Q: What is the target, and where is the site?

A: It is UDP-glucose 4-epimerase from Cupriavidus sp. USMAA2-4, possibly just one domain of it. The site spans strands, neighbouring loops and a helical stretch.

Q: The binder is a nanobody, and numbering runs sequentially along each chain.

Here is the target: MLGCLHNREASMANITLTTYRGIQVILEQKPGEDFCTGWIRYRDSRNGHPVSKPIQNDNGSSHFMSADDVVAAGRTLINTLFPAPE

Here is the starting design: QVQLQESGGGLVQAGSSLRLACAATGSTSSIFSMGWYRQAPGKQRGMVAIIDRYGDIEYADSVKGRFTISRDNAKNTVYLQMNSLKPEDTATYYCHALSVDFSRGKLSIDNYWGQGTQVTVSS

Co-folded model of the target and the binder:
């Protein structure tokens, strides 16, 4: 039996890539998929419930081949949903 | 393959300051974040401070306002300035680097840890 669990994680769960303006940008890959998906996660200010929204690229696809592209698209989504105060 | 080299720990009196450093070497281009975790005997390892490649920083509530993380990108080195140290800050401090690589449809998330440096704060 050859276990190799040390300081490495298999690509199974999501991971927070960054927290932008207090909102998590999360990368995810399910087993067997050859693309990643991304989510933003925050709490709704009106009721305190957790909210997760999918991130889409410029083509409307939720499939990403770059973690940096997930972050860029996630930041754009956050700015769209939560415009900066004037 | 990332190696993390820590320095700066020691024994100090409460109210003193220490500065930890952690230099990353090897395949550093996939590093998304670096930071510090700590573990006291009988407790779980917990996050202290993280700085990511986009410049966003997160602190544990217990260290906000006392600890400052910074990064020297030219040296792939992060620093933890620890001010106003308390006995409760006594722990082994571990440097951590998160590597995220997505090549040919396979996401690889790798966690790299330093060997740890002891910080002891006496009352």
């Amino acid at each position: 039996m050859l276990g190799c669990l040390h300081n490495r994680e298999a690509s199974m769960a999501n991971i927070t890539l960054t927290t932008y303006r207090g909102i998590q940008v999360i990368l995810e890959q399910k087993p067997g998929e050859d693309f990643c998906t991304g989510w933003i996660r925050y709490r709704d200010s009106r009721n305190g419930h957790p909210v997760s929204k999918p991130i889409q690229n410029d083509n409307g696809s939720s499939h990403f081949m770059s973690a940096d592209d997930v972050v860029a698209a996630g930041r754009t989504l956050i700015n769209t949903l939560f415009p900066a105060p004037e | 393959q990332v190696q993390l080299q820590e320095s700066g720990g020691g024994l100090v009196q409460a109210g003193s300051s220490l500065r930890l450093a952690c230099a990353a070497t090897g395949s550093t281009s996939s590093i998304f974040s670096m930071g510090w975790y700590r573990q006291a005997p009988g407790k779980q390892r917990g996050m202290v401070a993280i700085i990511d490649r986009y410049g966003d920083i997160e602190y544990a509530d217990s260290v906000k306002g006392r600890f400052t993380i910074s990064r020297d990108n030219a040296k792939n080195t992060v620093y933890l300035q620890m001010n106003s140290l308390k006995p409760e800050d006594t722990a082994t401090y571990y440097c951590h680097a998160l590597s995220v690589d997505f090549s040919r449809g396979k996401l690889s998330i790798d966690n790299y840890w330093g060997q740890g440096t002891q910080v002891t704060v006496s009352s």

What are the outcomes based on?

A: Every structure and every effect on binding comes from computation, with no measurement behind it.

Q: What happens when the binder's Leu107 goes to Ile?

A: Leu107, in CDR3, lies against the target's Leu27, Gln29 and Cys36, and its backbone hydrogen bonds to Gln29. The modelled interaction gets weaker, so the starting sequence remains the working design. The variant has no reliable placement, though branching closer to the backbone may fit this spot poorly.

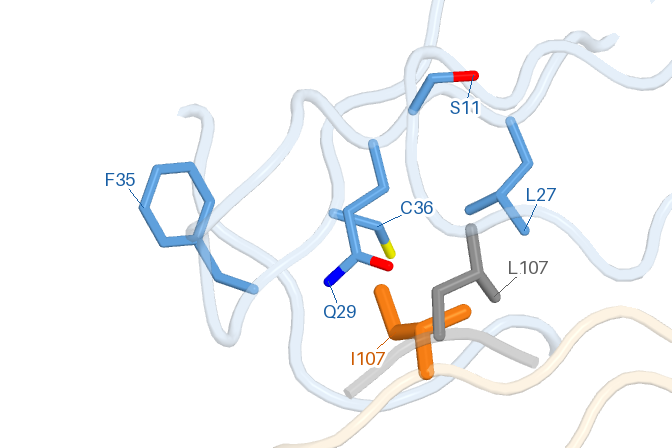
Leu107 to Ile near target Leu27, Gln29 and Cys36, with the old side chain gray, the new one orange and target residues blue. Each close-up shows one of several predicted models, with close polar atoms joined by dashes; a bond that most other predictions lack is treated as absent in the text.

Q: And Phe102 to Ile?

A: This CDR3 ring touches the target's Asp34, Phe35, Cys36 and Met65. The swap is predicted to be advantageous and joins the working design. Ile102 nestles among target Leu27, Cys36, Met65, Ser66 and Ala67, while binder Gly105 and Lys106 gain hydrogen bonds to the target backbone at Phe35 and Glu33, respectively. A smaller hydrophobic group probably lets the loop settle closer, outweighing the loss of binder Asp56's links to target Thr18 and Arg75.

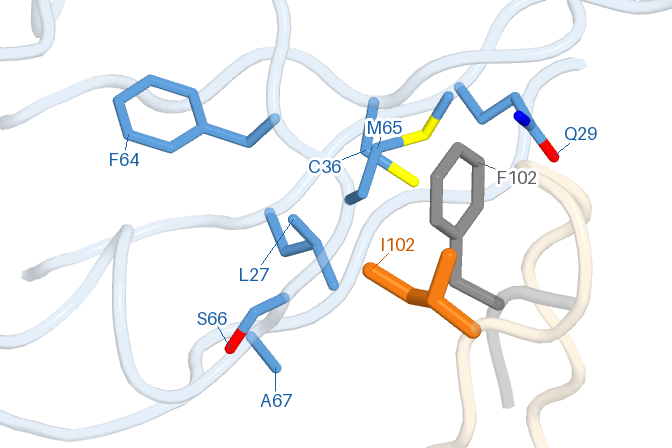
Phe102 to Ile, with target Leu27, Cys36, Met65, Ser66 and Ala67.

Q: What about Tyr54 to Leu together with Ile109 to Phe?

A: Tyr54, in CDR2, rests on target Thr18 and Val71 and hydrogen bonds to Asp68; Ile109, in CDR3, meets target Ile15. The modelled interaction gets much weaker, and neither swap is kept. No dependable pose emerges. Losing the tyrosine's ring and hydroxyl could be responsible, as could the extra bulk at 109.

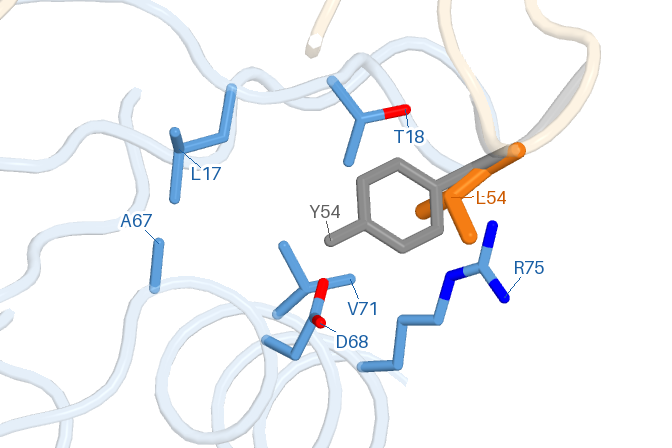
Tyr54 to Leu, overlaid on the earlier pose beside target Thr18, Asp68 and Val71.

Q: How does Phe32 to Leu with Arg53 to Ala fare?

A: Phe32, in CDR1, contacts target Leu17 and Ala67, and Arg53, in CDR2, forms a salt bridge with target Asp68. The pair is predicted to be severely damaging and is dropped. The variant cannot be placed with confidence. Alanine cannot make the salt bridge, a plausible cost, but the swaps are not tested separately.

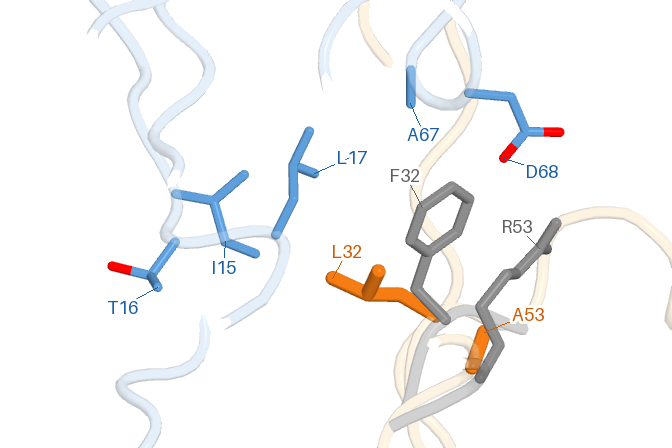
Phe32 to Leu and Arg53 to Ala, near target Leu17, Ala67 and Asp68.

Q: What does Lys106 to Tyr do?

A: Lys106, in CDR3, hydrogen bonds to the backbone of target Glu33 and leans on Asp34. With tyrosine the modelled interaction becomes far weaker, so lysine stays. The new pose is uncertain, but a flexible, positive side chain presumably suits this acidic loop better than a neutral ring.

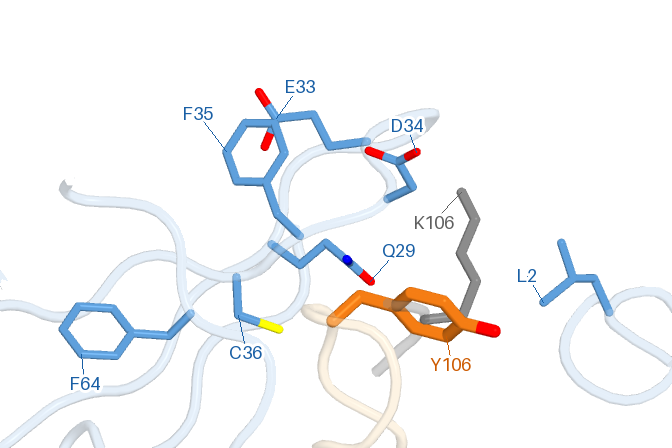
Lys106 to Tyr, superimposed on the earlier pose by target Glu33 and Asp34.

Q: And Phe32 to Arg, by itself?

A: This replaces the ring lying against target Leu17 and Ala67. It is predicted to be damaging and is not adopted. Arg32 makes a salt bridge with target Asp68, but both it and binder Val100 lose touch with Leu17. Contact with that strand seems to be worth more than another charge pair.

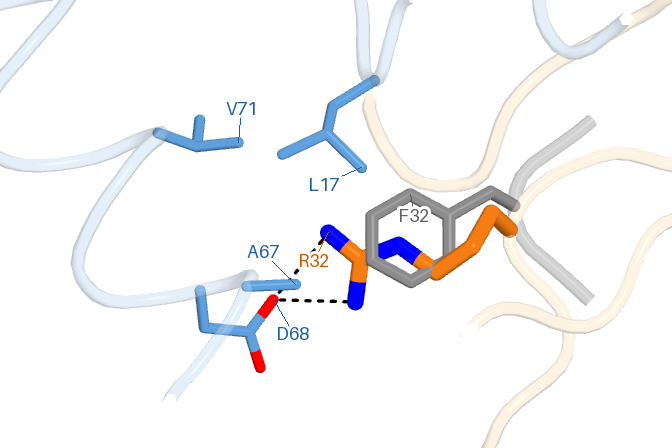
Phe32 to Arg, with target Leu17, Ala67 and Asp68.

Q: What comes of Asp52 to Ser plus Ile109 to Asn?

A: Asp52, in CDR2, hydrogen bonds to target Thr18, and Ile109 touches target Ile15. The modelled interaction gets stronger, and both swaps enter the working design. Ser52 keeps the hydrogen bond and fits against Thr18, while Asn109 still meets Ile15. Binder Asp56 regains its hydrogen bond to Thr18 and salt bridge with target Arg75, and also contacts Tyr20. Removing a negative charge near Asp56 may help it settle, though neither swap can be credited alone.

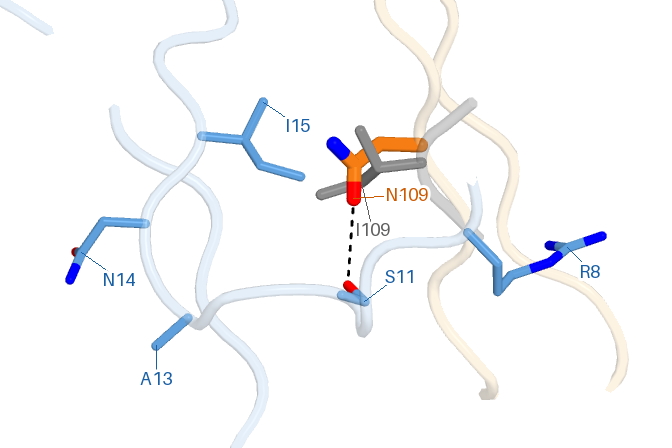
Ile109 to Asn, beside target Ala13, Asn14 and Ile15.

Q: What if Ser52 then goes to Leu?

A: Serine sits against target Thr18 and hydrogen bonds to it. Leucine is predicted to be highly damaging, so serine is retained. Leu52 finds no consistent partner and the binder shifts, with its Asp56 no longer resting on target Thr19 and Tyr20 despite new contacts nearby. The position appears to need something small and polar.

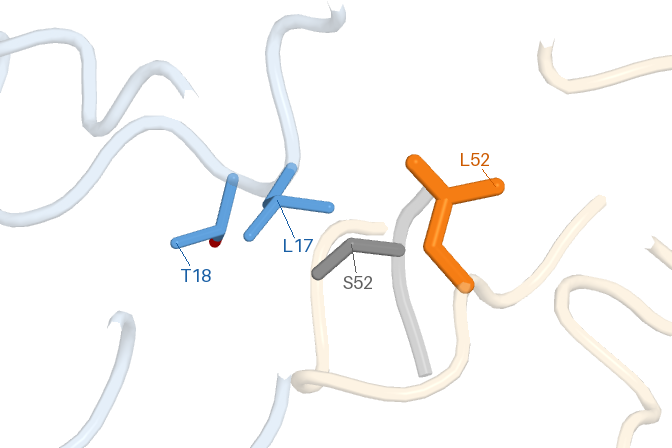
Ser52 to Leu, next to target Leu17 and Thr18.

Q: How about Leu98 to Ile?

A: Leu98, in CDR3, lies against target Ile15. The modelled interaction weakens, leaving the working design unchanged. Ile98 only grazes Ile15, perhaps because its branching reduces its reach. A new hydrogen bond from binder Tyr54's backbone to target Arg75 apparently does not compensate.

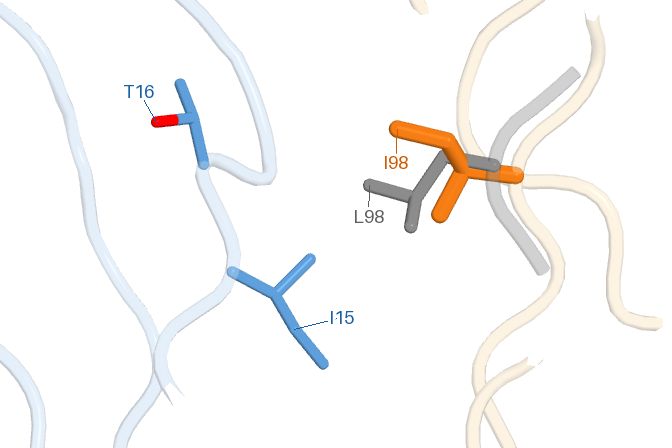
Leu98 to Ile, with target Ile15 and Thr16.

Q: What about Asp56 to Phe combined with Gly105 to Ser?

A: Asp56, in CDR2, bonds with target Thr18 and Arg75 and touches Thr19 and Tyr20. The backbone of Gly105, in CDR3, hydrogen bonds to target Gln29 and Phe35. This variant has a much weaker modelled interaction and is discarded. It yields no trustworthy pose. Phenylalanine cannot supply aspartate's polar bonds, and serine may strain a turn suited to glycine; either could matter.

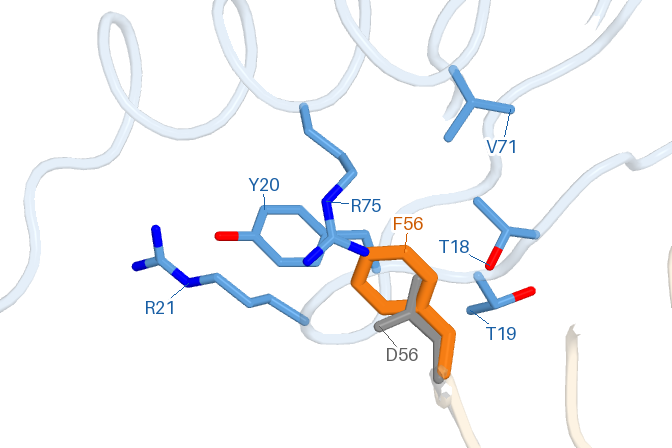
Asp56 to Phe, laid onto the earlier pose near target Thr18, Thr19, Tyr20 and Arg75.

Q: And Arg53 to Lys with Leu107 to Pro?

A: Arg53 pairs with target Asp68. Leu107 now touches target Ile15, Leu27 and Gln29, keeping its backbone bond to Gln29. Together the swaps are predicted to be very damaging, and the variant is set aside. Lys53 preserves the salt bridge. Pro107 touches target Met12 and Gln29 without the backbone bond, and CDR3 loses its bonds to target Glu33 and Phe35. Proline, rigid and lacking an amide hydrogen, is the likelier cause.

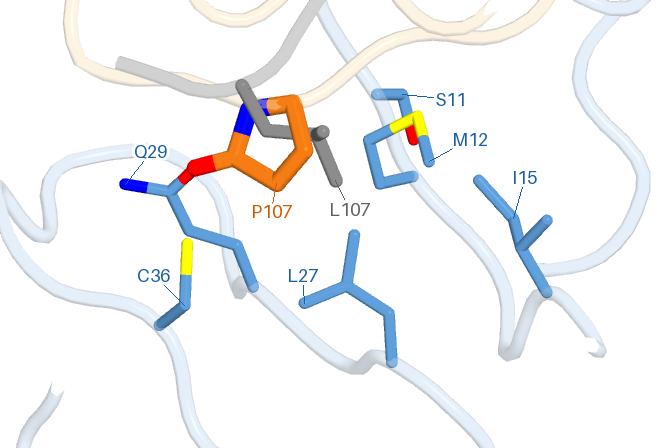
Leu107 to Pro, among target Met12, Ile15, Leu27 and Gln29.

Q: What happens with Ile102 to Lys?

A: Ile102 occupies the patch formed by target Leu27, Cys36 and Met65 through Ala67. The modelled interaction gets far weaker, so isoleucine stays. There is no reliable structure to inspect, but burying a charge in this largely nonpolar patch is probably costly.

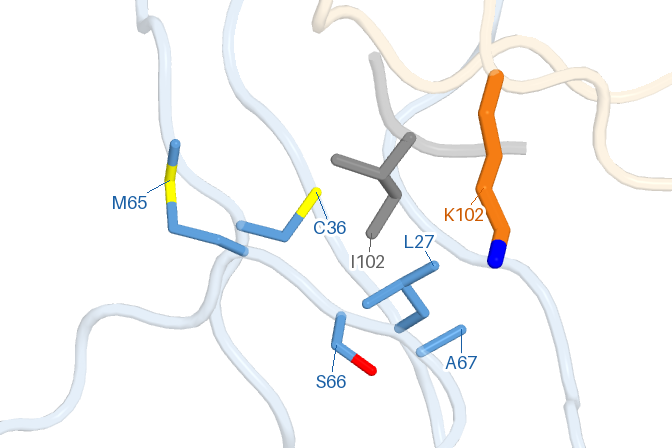
Ile102 to Lys, overlaid on the earlier pose with target Leu27, Cys36 and Met65.

Q: What about Phe32 to Leu alongside Ile102 to Phe?

A: Phe32 currently contacts target Leu17, Ala67 and Asp68, and Ile102 fills the patch around Cys36. The combination is predicted to be damaging and is not carried forward. The binder moves: Leu32 meets target Ile15 and Leu17, Phe102 goes to target Leu2, Gly3 and Leu5, and Gly105 loses its bonds to target Gln29 and Phe35. This fits the earlier preference for isoleucine at 102, although Leu32 may contribute.

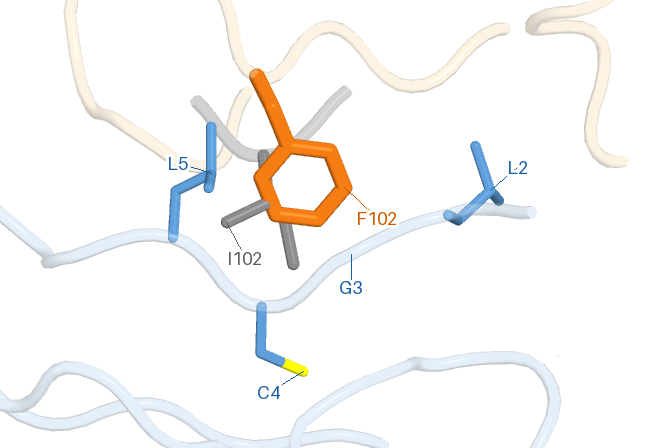
Ile102 to Phe, with the old binder laid onto the new pose near target Leu2, Gly3 and Leu5.

Q: How do Leu107 to His and Asn109 to His fare together?

A: Leu107 lies on target Ile15, Leu27 and Gln29, and Asn109 also touches Ile15. A much weaker modelled interaction rules the pair out. His109 still meets Ile15, but in a shifted pose His107 engages target Cys4 through Asn7 as well as Gln29, and binder Ile102 leaves target Leu27 and Cys36. The polar ring at 107 may draw CDR3 off its hydrophobic seat, though its effect is not isolated.

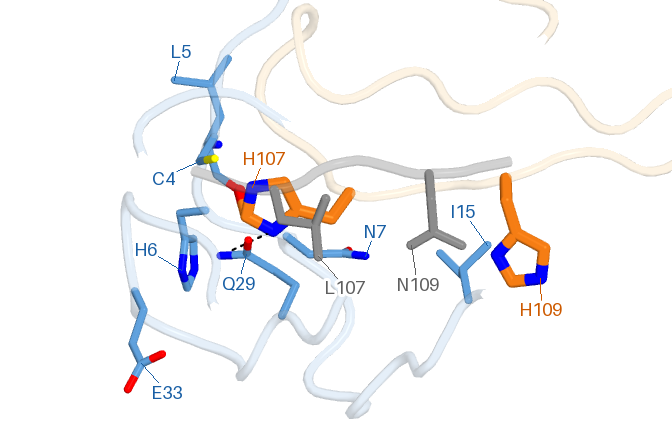
Leu107 to His and Asn109 to His, with target Cys4 through Asn7, Ile15 and Gln29.

Q: And Gly105 to Gln?

A: Gly105 uses its backbone to bond with target Gln29 and Phe35. The swap is predicted to be severely damaging, so glycine remains. Gln105 touches target Asp34 but gives up those bonds, and binder Ile102 and Lys106 lose contacts too. The loop probably needs glycine's small size or backbone freedom to lie so close.

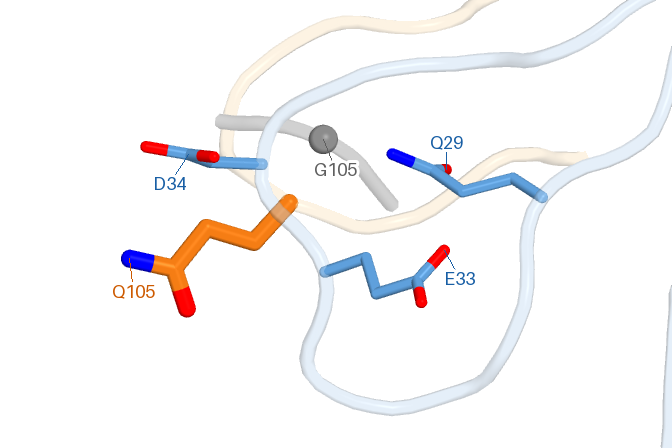
Gly105 to Gln, with the old binder superimposed on the new pose by target Gln29, Glu33 and Asp34.

Q: What does Phe32 to Asn with Arg53 to Lys do?

A: Phe32 rests against target Leu17, Ala67 and Asp68, and Arg53 bridges to Asp68. The modelled interaction gets stronger, and the working design takes both swaps. Asn32 stays against Leu17 and hydrogen bonds to its backbone, Lys53 holds the salt bridge, and binder Tyr54 gains a backbone hydrogen bond to target Arg75. An amide may suit the strand's exposed backbone, but the gain belongs to the pair.

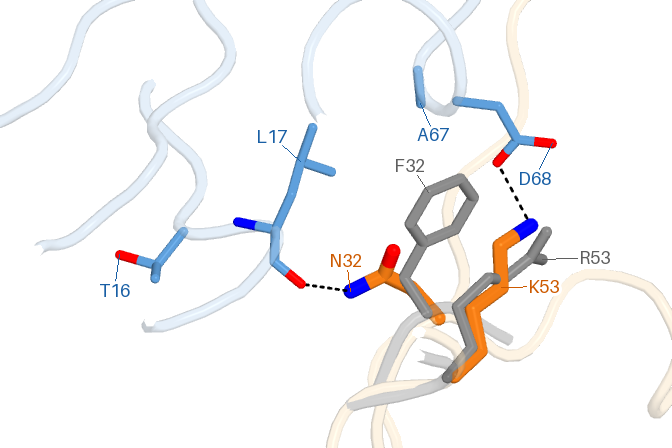
Phe32 to Asn and Arg53 to Lys, beside target Leu17, Ala67 and Asp68.

Q: And Tyr54 to Asn with Asp56 to Tyr?

A: Tyr54 contacts target Thr18, Asp68, Val71 and Arg75, while Asp56 engages target Thr18 through Tyr20 and pairs with Arg75. These swaps are predicted to be highly damaging, and neither is kept. The pose is too uncertain to explain why, though losing the ring at 54 or the charge at 56 could loosen CDR2.

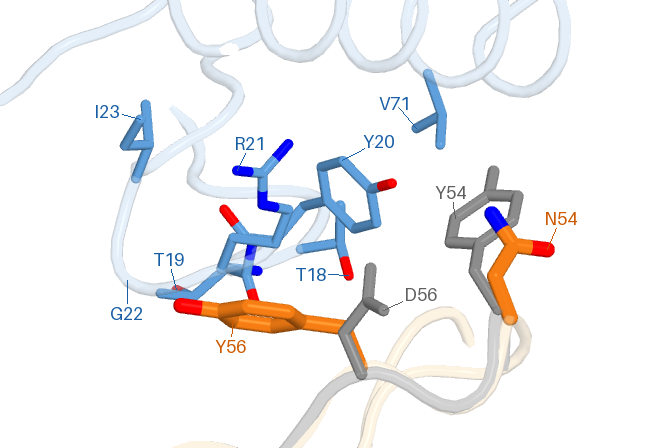
Tyr54 to Asn and Asp56 to Tyr, placed on the earlier pose near target Thr18, Tyr20 and Val71.

Q: Which design comes out best overall?

A: The one carrying Phe32 to Asn, Asp52 to Ser, Arg53 to Lys, Phe102 to Ile and Ile109 to Asn. Its modelled interaction is far stronger than the starting design's, and its interface is predicted with confidence.

Its sequence is: QVQLQESGGGLVQAGSSLRLACAATGSTSSINSMGWYRQAPGKQRGMVAIISKYGDIEYADSVKGRFTISRDNAKNTVYLQMNSLKPEDTATYYCHALSVDISRGKLSNDNYWGQGTQVTVSS

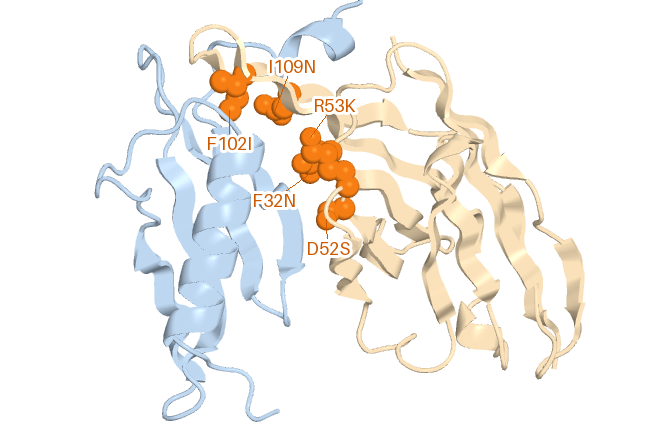
The whole final complex, with the target pale blue, the binder pale orange and side chains that differ from the start as orange spheres.

Q: So what does this target want from a binder?

A: In CDR3, the predictions favor compact, hydrophobic Ile102 against target Cys36 and Met65, glycine at 105 for backbone bonding, Lys106 beside the acidic loop, and Leu107 against target Leu27 and Gln29. Leucine is preferred to isoleucine at both 98 and 107, while Asn109 is accommodated beside target Ile15.

In CDR1 and CDR2, they favor Asn32 bonding to the backbone of target Leu17, small polar Ser52 at target Thr18, a positive residue at 53 for target Asp68, Tyr54 spanning strand and helix, and acidic Asp56 facing target Arg75. Several of these preferences rest on paired swaps and are less certain.

They disfavor arginine at 32, leucine at 52, lysine at 102, a side chain at 105, tyrosine at 106, and changes that pull CDR3 toward the target's N-terminus.